Target, a phosphatase from Vibrionaceae: MTTLSFKGLLFDLDGTLVDSIPAVTRAWSRWGESKGLEPSYVMSRIHGRPAIESIAELLNASVDTPEVQAEFDYLERYEATHTEGTTALPGAVELLNSLNELGIPWAIVTSGTLPVATARMKAANLPQPKILVTPELLSQGKPHPEPYLRGAKELNLNPEECICFEDAVAGLNSGIAAGCQSIAVLSHSSRSELPDADGYIFKPSDIQIEKTEHGFTLTL

Starting design, a 66-residue minibinder: GKYRLWIFDKGTKQLAWRDLDDPDDFTLDDLPPGFDIDTTIAIIVPEDDPDEPIRKISIRELLESQ

Predicted complex (target, then binder):
């Protein structure tokens, strides 16, 4: 049994609150085939990375070239309009509703772009956050600490007062580098495949939250 | 509201939101302080209709569509 004290929660989206694998696989496999690339080759190079960097690498080009920008815009538009199969992880909606009821500050910190992330939240019927951090707001993405530093800042909290939830190596490294406490979500990876974290869950329904006299505690 | 508008100013990299019953009711008063009409977009998220897709629109276009 692990108990953590905190003042705010910072959630990754894909693989942490929602299962978007069908939508991601559909979009990127389709795009890859249009470029003469094998789906498995593409899928092995996009995990946990900003889409524009993956596209640039897959096309062997700079992120600044018109072709990379055009493909990025196309994929963003396609993903924002093709969300079939995207669902909330067990307990995600209930957890977020309970945070709102308890007045606990929380944010979503995602590598998905604003149109894509919001479409996935809609498809999964998640309560919409008051604070959303997407790559458009940042100079550097995960694993750089900037995403989680920005999330904590928008909640008006120090990073060490926050717990980040992540399912990916890059995201866990980002939150840890920011100074957050960390919970790894073992939705798609085993514990041995991820950096050491302060706690481990399989899905949002695995945690219990209590208000205390001096803040909040999370038990898993 | 029936719609969440995510309002993003790419010049300042600031993000805010407004809840409205109808995106066509958006006015200058809904634009947060410091956001520039010419560098700001909205992502319009329908909350009550699962079949209505999100839309991306510049704030200038949204204001002019009224």
């Amino acid at each position: 049994m692990t108990t953590l004290s905190f003042k705010g929660l910072l959630f990754d989206l894909d693989g942490t609150l929602v299962d978007s694998i069908p939508a991601v696989t559909r979009a990127w496999s389709r795009w890859g085939e249009s470029k003469g690339l094998e789906p498995s080759y593409v899928m092995s190079r996009i995990h946990g990375r900003p889409a524009i960097e993956s596209i640039a690498e897959l096309l062997n080009a700079s992120v600044d070239t018109p072709e990379v920008q055009a493909e990025f815009d196309y994929l963003e538009r396609y993903e924002a309009t093709h969300t079939e199969g995207t669902t909330a992880l067990p307990g995600a909606v209930e957890l977020l509703n309970s945070l709102n009821e308890l007045g606990i500050p929380w944010a979503i910190v995602t590598s998905g772009t604003l149109p894509v992330a919001t479409a996935r939240m809609k498809a999964a019927n998640l309560p919409q956050p008051k604070i959303l951090v997407t790559p458009e707001l940042l100079s550097q993405g995960k694993p750089h600490p900037e995403p989680y530093l920005r999330g904590a800042k928008e909640l008006n909290l120090n990073p060490e007062e926050c717990i980040c939830f992540e399912d990916a190596v890059a995201g866990l490294n980002s939150g840890i580098a920011a100074g957050c406490q960390s919970i790894a979500v073992l939705s798609h990876s085993s514990r041995s495949e991820l950096p050491d974290a302060d706690g481990y869950i399989f899905k949002p329904s695995d945690i219990q939250i209590e208000k205390t006299e001096h803040g909040f505690t999370l038990t898993l | 509201g029936k719609y969440r508008l995510w309002i993003f100013d790419k010049g300042t990299k600031q993000l805010a939101w407004r809840d409205l019953d109808d995106p066509d009711d958006f006015t200058l008063d809904d634009l947060p302080p410091g956001f520039d009409i010419d560098t700001t977009i909205a992502i319009i998220v329908p909350e009550d209709d699962p079949d209505e897709p999100i839309r991306k629109i510049s704030i200038r276009e949204l204001l002019e569509s009224q």

The binder laid its strands across a largely hydrophobic patch formed by target L114, P115, T118, L132 and L137, bordered by the polar side chains of K122, Q128, K130 and R150. All structures and effects on binding described here were computed, not measured. Each round mutated the reference, the best design so far, and mutations were carried forward only if predicted binding improved.

## Round 1: E52->M

Binder E52, in a loop, hydrogen-bonded through its backbone to target K122. The mutation E52->M left predicted binding essentially where it was. Methionine kept the same bond, which probably depended little on the side chain.

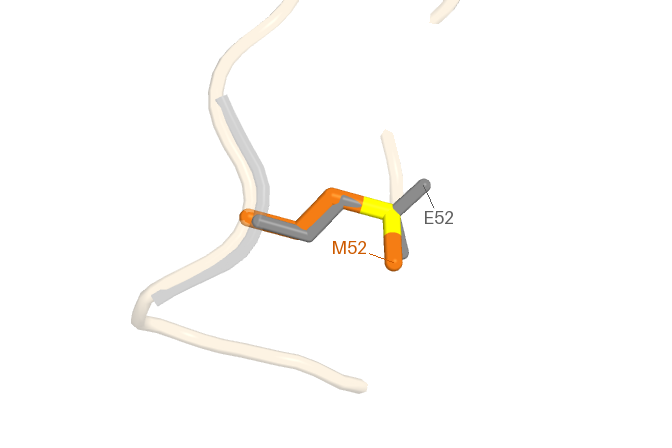
E52->M, with the old side chain gray and the new one orange; target residues, blue in close-ups, are too distant to appear. Each close-up shows one of several predicted models, with close polar atoms joined by dashes; only those that persist from model to model count as bonds in the text.

## Round 2: I37->V

Binder I37 sat in a loop without steady target contact. Predicted binding after I37->V was better than that of the reference, and the variant took its place. The smaller valine made no steady contact either, so the interface did not explain the gain.

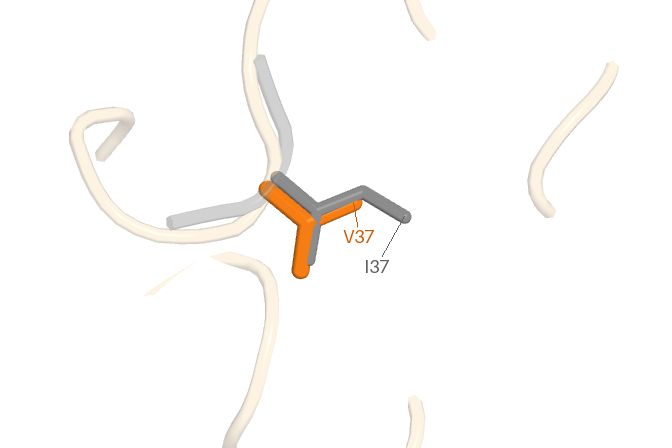
I37->V, with no target residue near enough to draw.

## Round 3: R4->L and K56->H

Binder R4, on strand 1, lay against target Q128 and hydrogen-bonded to the backbone of P129. Binder K56, on strand 4, formed a salt bridge with target E76. Together, R4->L and K56->H were predicted to be strongly destabilizing for binding.

Leucine still touched Q128 but lost the hydrogen bond, while histidine exchanged the salt bridge for contact with target P115. Binder W6, K13 and I54 also lost contacts, although I54 gained one with target K122. Either missing polar interaction could have contributed.

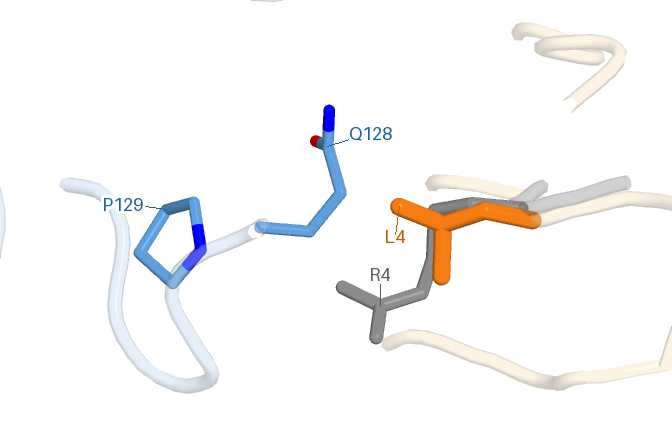
R4->L beside target Q128 and P129.

## Round 4: R4->M and Q14->W

Binder R4 engaged target Q128 and P129, whereas binder Q14, on strand 2, only grazed target R150. With R4->M and Q14->W, the binder was expected to bind far less tightly.

Methionine retained only the Q128 contact, tryptophan brushed target L137, R150 and E154, and binder K13 lost its bond to the backbone of target L138. The repeated loss of the P129 bond suggested that position 4 needed a hydrogen-bond donor, though the tryptophan may have shared the blame.

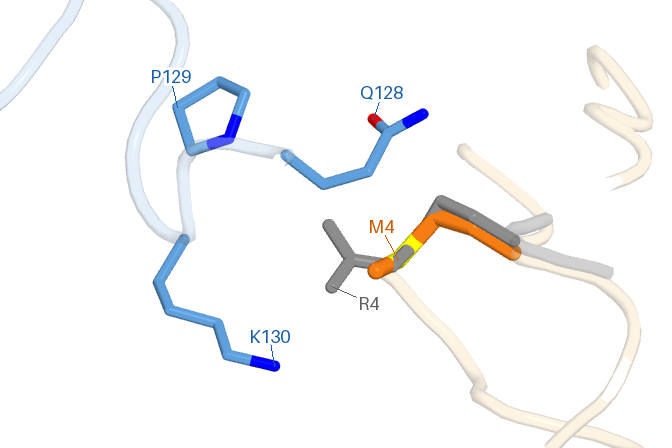
R4->M beside target Q128, P129 and K130.

## Round 5: K13->W and D48->E

Binder K13, on strand 2, rested on target L137, bonded to the backbone of L138, and used its own backbone to bond to R150. The binder's loop residue D48 had no steady partner. Predicted binding with K13->W and D48->E worsened sharply.

The variant could not be placed reliably on the target, leaving its contacts unknown. A bulky ring may have fitted poorly where the slender lysine lay, but neither mutation was tested alone.

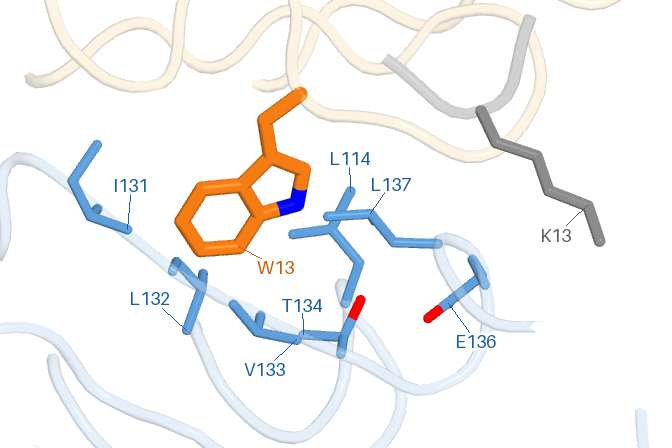
K13->W, laid onto the earlier design's pose, near target residues including L114, L132, E136 and L137.

## Round 6: R4->L

Binder R4, the partner of target Q128 and P129, was now mutated alone. When R4->L was introduced, computed affinity fell steeply.

Leucine preserved the Q128 contact, and only the P129 hydrogen bond disappeared. A backbone carbonyl can accept a bond from arginine but not from leucine or methionine, which likely explained the loss. This mutation was sufficient for a large drop without the K56->H of round 3.

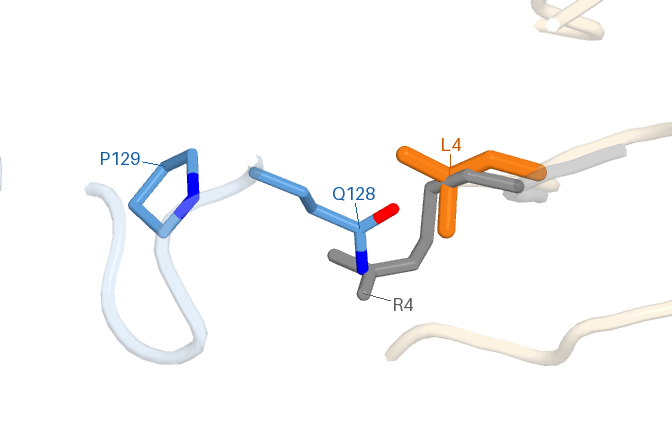
R4->L next to target Q128 and P129.

## Round 7: E64->D

Binder E64 lay in the helix, with no lasting target contact. The mutation E64->D pushed predicted binding downward. Aspartate also lacked a steady partner, so contacts offered no explanation; its weaker tendency to form helices was one possible cause.

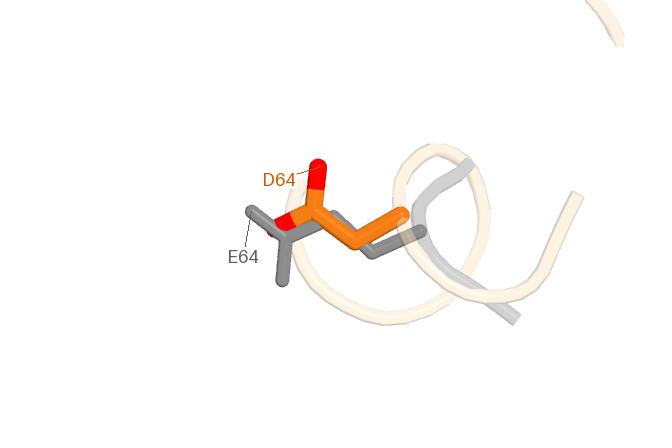
E64->D, with no target residue close enough to show.

## Round 8: I43->V

Binder I43, on strand 3, nestled against target L114 and P115. Modelled binding after I43->V was worse than that of the reference.

Valine reached both partners, but with one carbon fewer it probably filled the space less well. Elsewhere, binder K56 gained contact with P115, and binder K13 lost its bond to target L138.

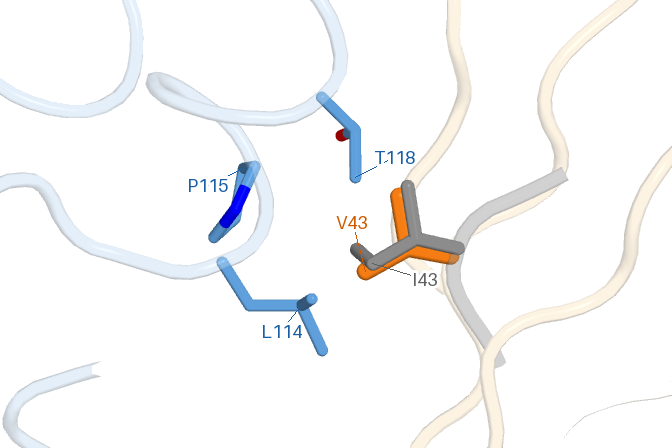
I43->V against target L114, P115 and T118.

## Round 9: E47->R

Binder E47, in a loop, made only glancing contact with target Q128. The mutation E47->R was predicted to be roughly neutral for binding and was not kept. Arginine touched Q128 just as lightly, suggesting that charge mattered little at this edge.

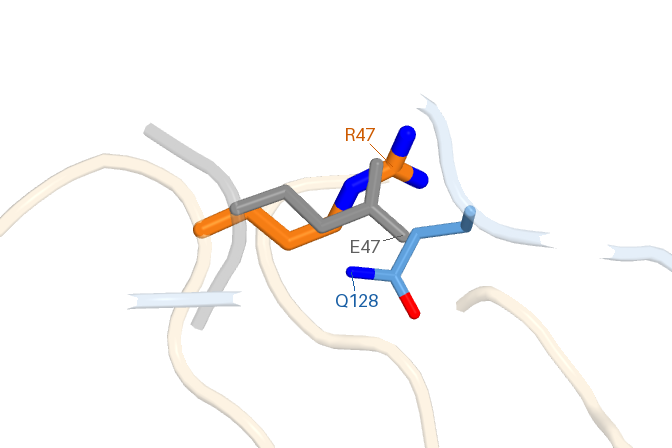
E47->R near target Q128.

## Round 10: W6->Y and I54->D

Binder W6, on strand 1, covered target L114, T118, P129 and L132 and hydrogen-bonded to Q128. The binder's loop residue I54 lay on target P115 and A119. With W6->Y and I54->D, the binder was expected to bind much less tightly.

Tyrosine kept most of these partners and hydrogen-bonded to the P129 backbone, while aspartate traded its nonpolar contacts for a salt bridge with target K122. Binder R4 gained a bond to the Q128 backbone, but binder P46 and D49 lost contacts with K122, and K13 its bond to target L138. The new polar bonds apparently could not repay these losses, though the two mutations' shares were unresolved.

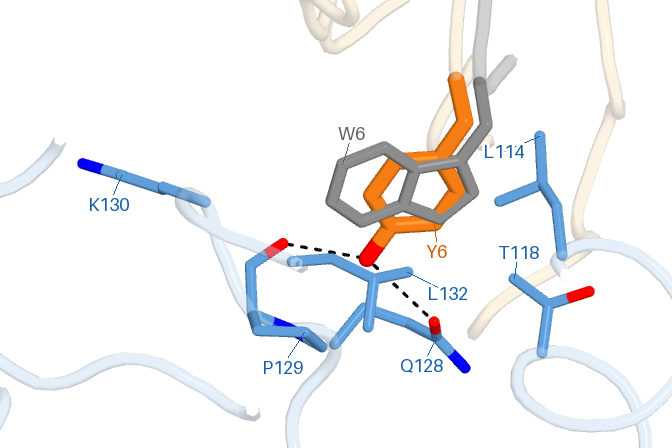
W6->Y among target L114, T118, Q128, P129, K130 and L132.

## Round 11: L15->W

Binder L15, on strand 2, sat among target L114, L132 and L137. Predicted binding with L15->W worsened greatly.

Tryptophan kept L137 but met target K130 and I131 in place of the other two leucines, and binder K13 lost its backbone bond to target R150. The ring was probably too large for the hollow that leucine had filled.

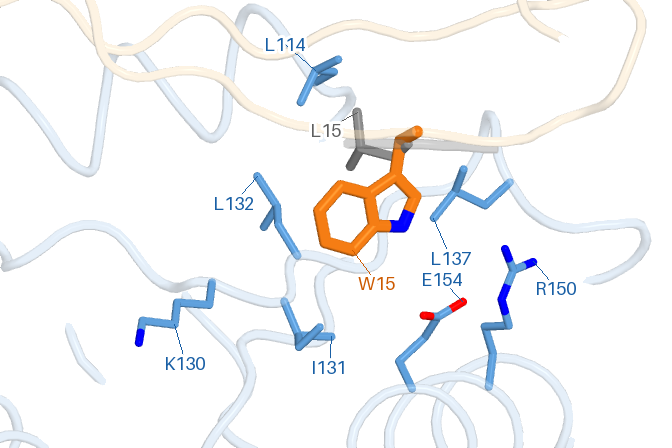
L15->W among target residues including L114, K130, I131, L132 and L137.

## Round 12: F8->V and P46->T

Binder F8, on strand 1, lay across target E136 and L137. Binder P46, on strand 3, touched target K122 and made a backbone hydrogen bond to it. When F8->V and P46->T were introduced, computed affinity fell sharply.

Valine only skimmed target L114, E136 and L137, and threonine held no steady contact. Binder R4 and W6 both lost their hold on target P129, while binder R4, W17 and V45 formed new contacts. Weaker packing at both mutated positions may have let the sheet shift, but neither could be singled out.

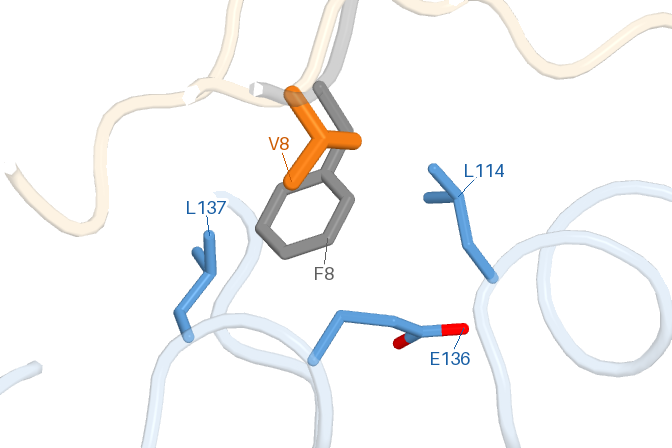
F8->V near target L114, E136 and L137.

## Round 13: K13->R

Binder K13 touched target L137 and bonded to L138 and R150. The mutation K13->R drove predicted binding far downward.

Arginine retained all three interactions and added a hydrogen bond to target S139, so the contacts did not account for the result. Conserving charge and adding a bond did not guarantee a better prediction.

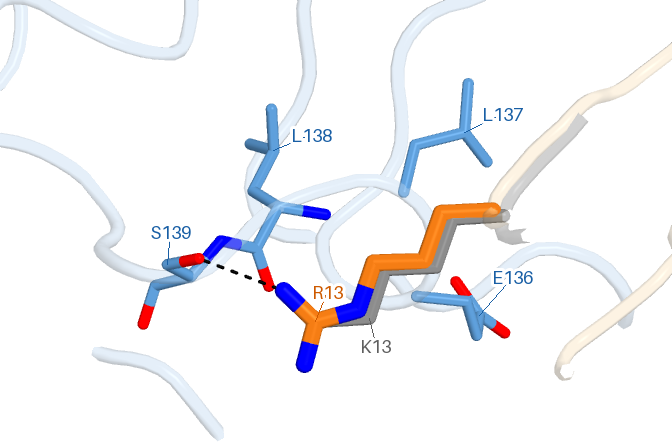
K13->R beside target E136, L137, L138 and S139.

## Round 14: R4->H and L15->I

Binder R4 engaged target Q128 and P129, and binder L15 met target L114, L132 and L137. Modelled binding after R4->H and L15->I was far worse than that of the reference.

Histidine touched Q128 without bonding to P129, probably because it was too short. Isoleucine, which branches closer to the backbone than leucine, lost L132. Both losses echoed earlier rounds, but their effects were not separated.

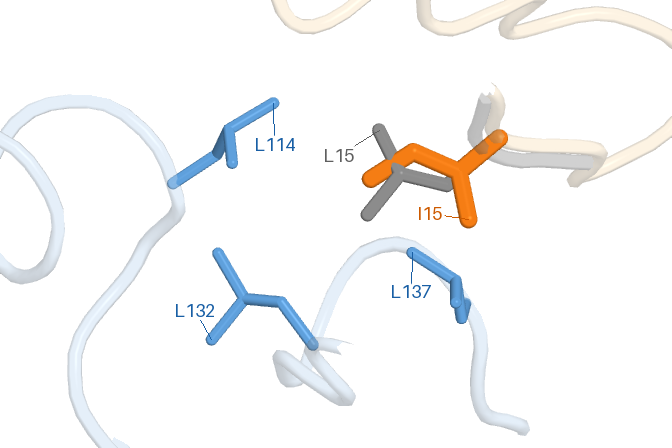
L15->I against target L114, L132 and L137.

## Round 15: W17->F and E61->D

Binder W17, on strand 2, leaned on target K130 and hydrogen-bonded to its backbone. Binder E61, in the helix, had no steady target contact. Together, W17->F and E61->D were predicted to be stabilizing for binding, and both entered the reference.

Phenylalanine stayed against K130 without the hydrogen bond, and aspartate made no steady contact. That bond therefore seemed dispensable, but the contacts did not explain the gain, and neither mutation could be credited alone.

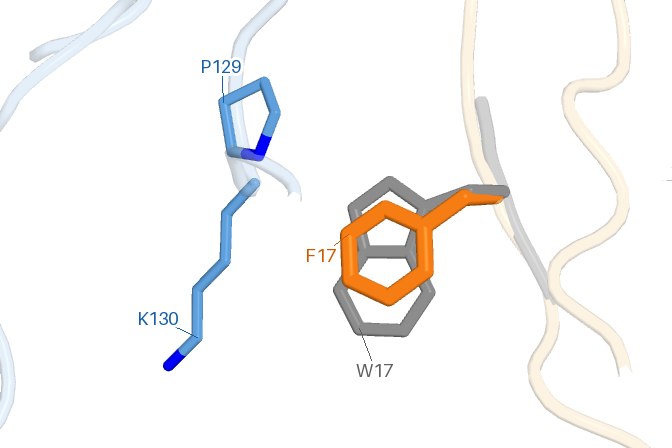
W17->F beside target P129 and K130.

## The resulting design

The best design carried I37->V, W17->F and E61->D: GKYRLWIFDKGTKQLAFRDLDDPDDFTLDDLPPGFDVDTTIAIIVPEDDPDEPIRKISIRDLLESQ

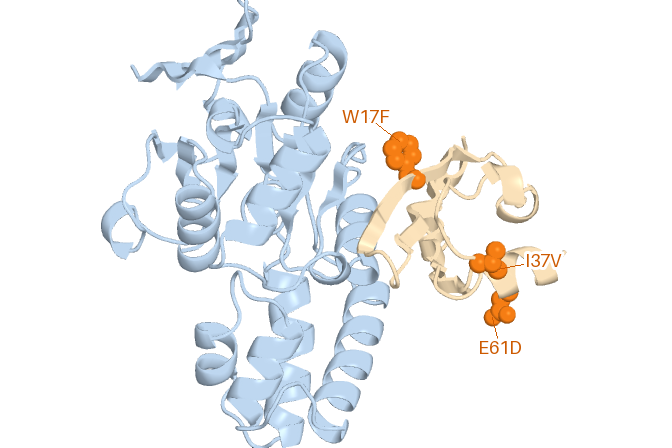
The final complex, with the target pale blue, the binder pale orange and side chains that differ from the start as orange spheres.

This design was predicted to bind better than the starting one, with a confidently modelled interface. Binder E47 now hydrogen-bonded to target Q128, while the bonds from binder K56 to target E76, K13 to target L138, and P50 to target K122 were absent.

The predictions favored a closely fitted nonpolar face on the binder: leucine at 15 among the three target leucines, and isoleucine at 43 against target L114 and P115. Large aromatics at 6 and 8, proline at 46 and isoleucine at 54 also appeared worth keeping, although they were mutated only in pairs. At the rim, the predictions favored arginine at 4, able to reach the backbone of target P129, and lysine at 13 over target L137. Phenylalanine sufficed at 17, and loop positions 47 and 52 tolerated the replacements tried. The changes to avoid were removing the long donor at 4, enlarging 13 or 15, and shortening 43 or the helical glutamate at 64.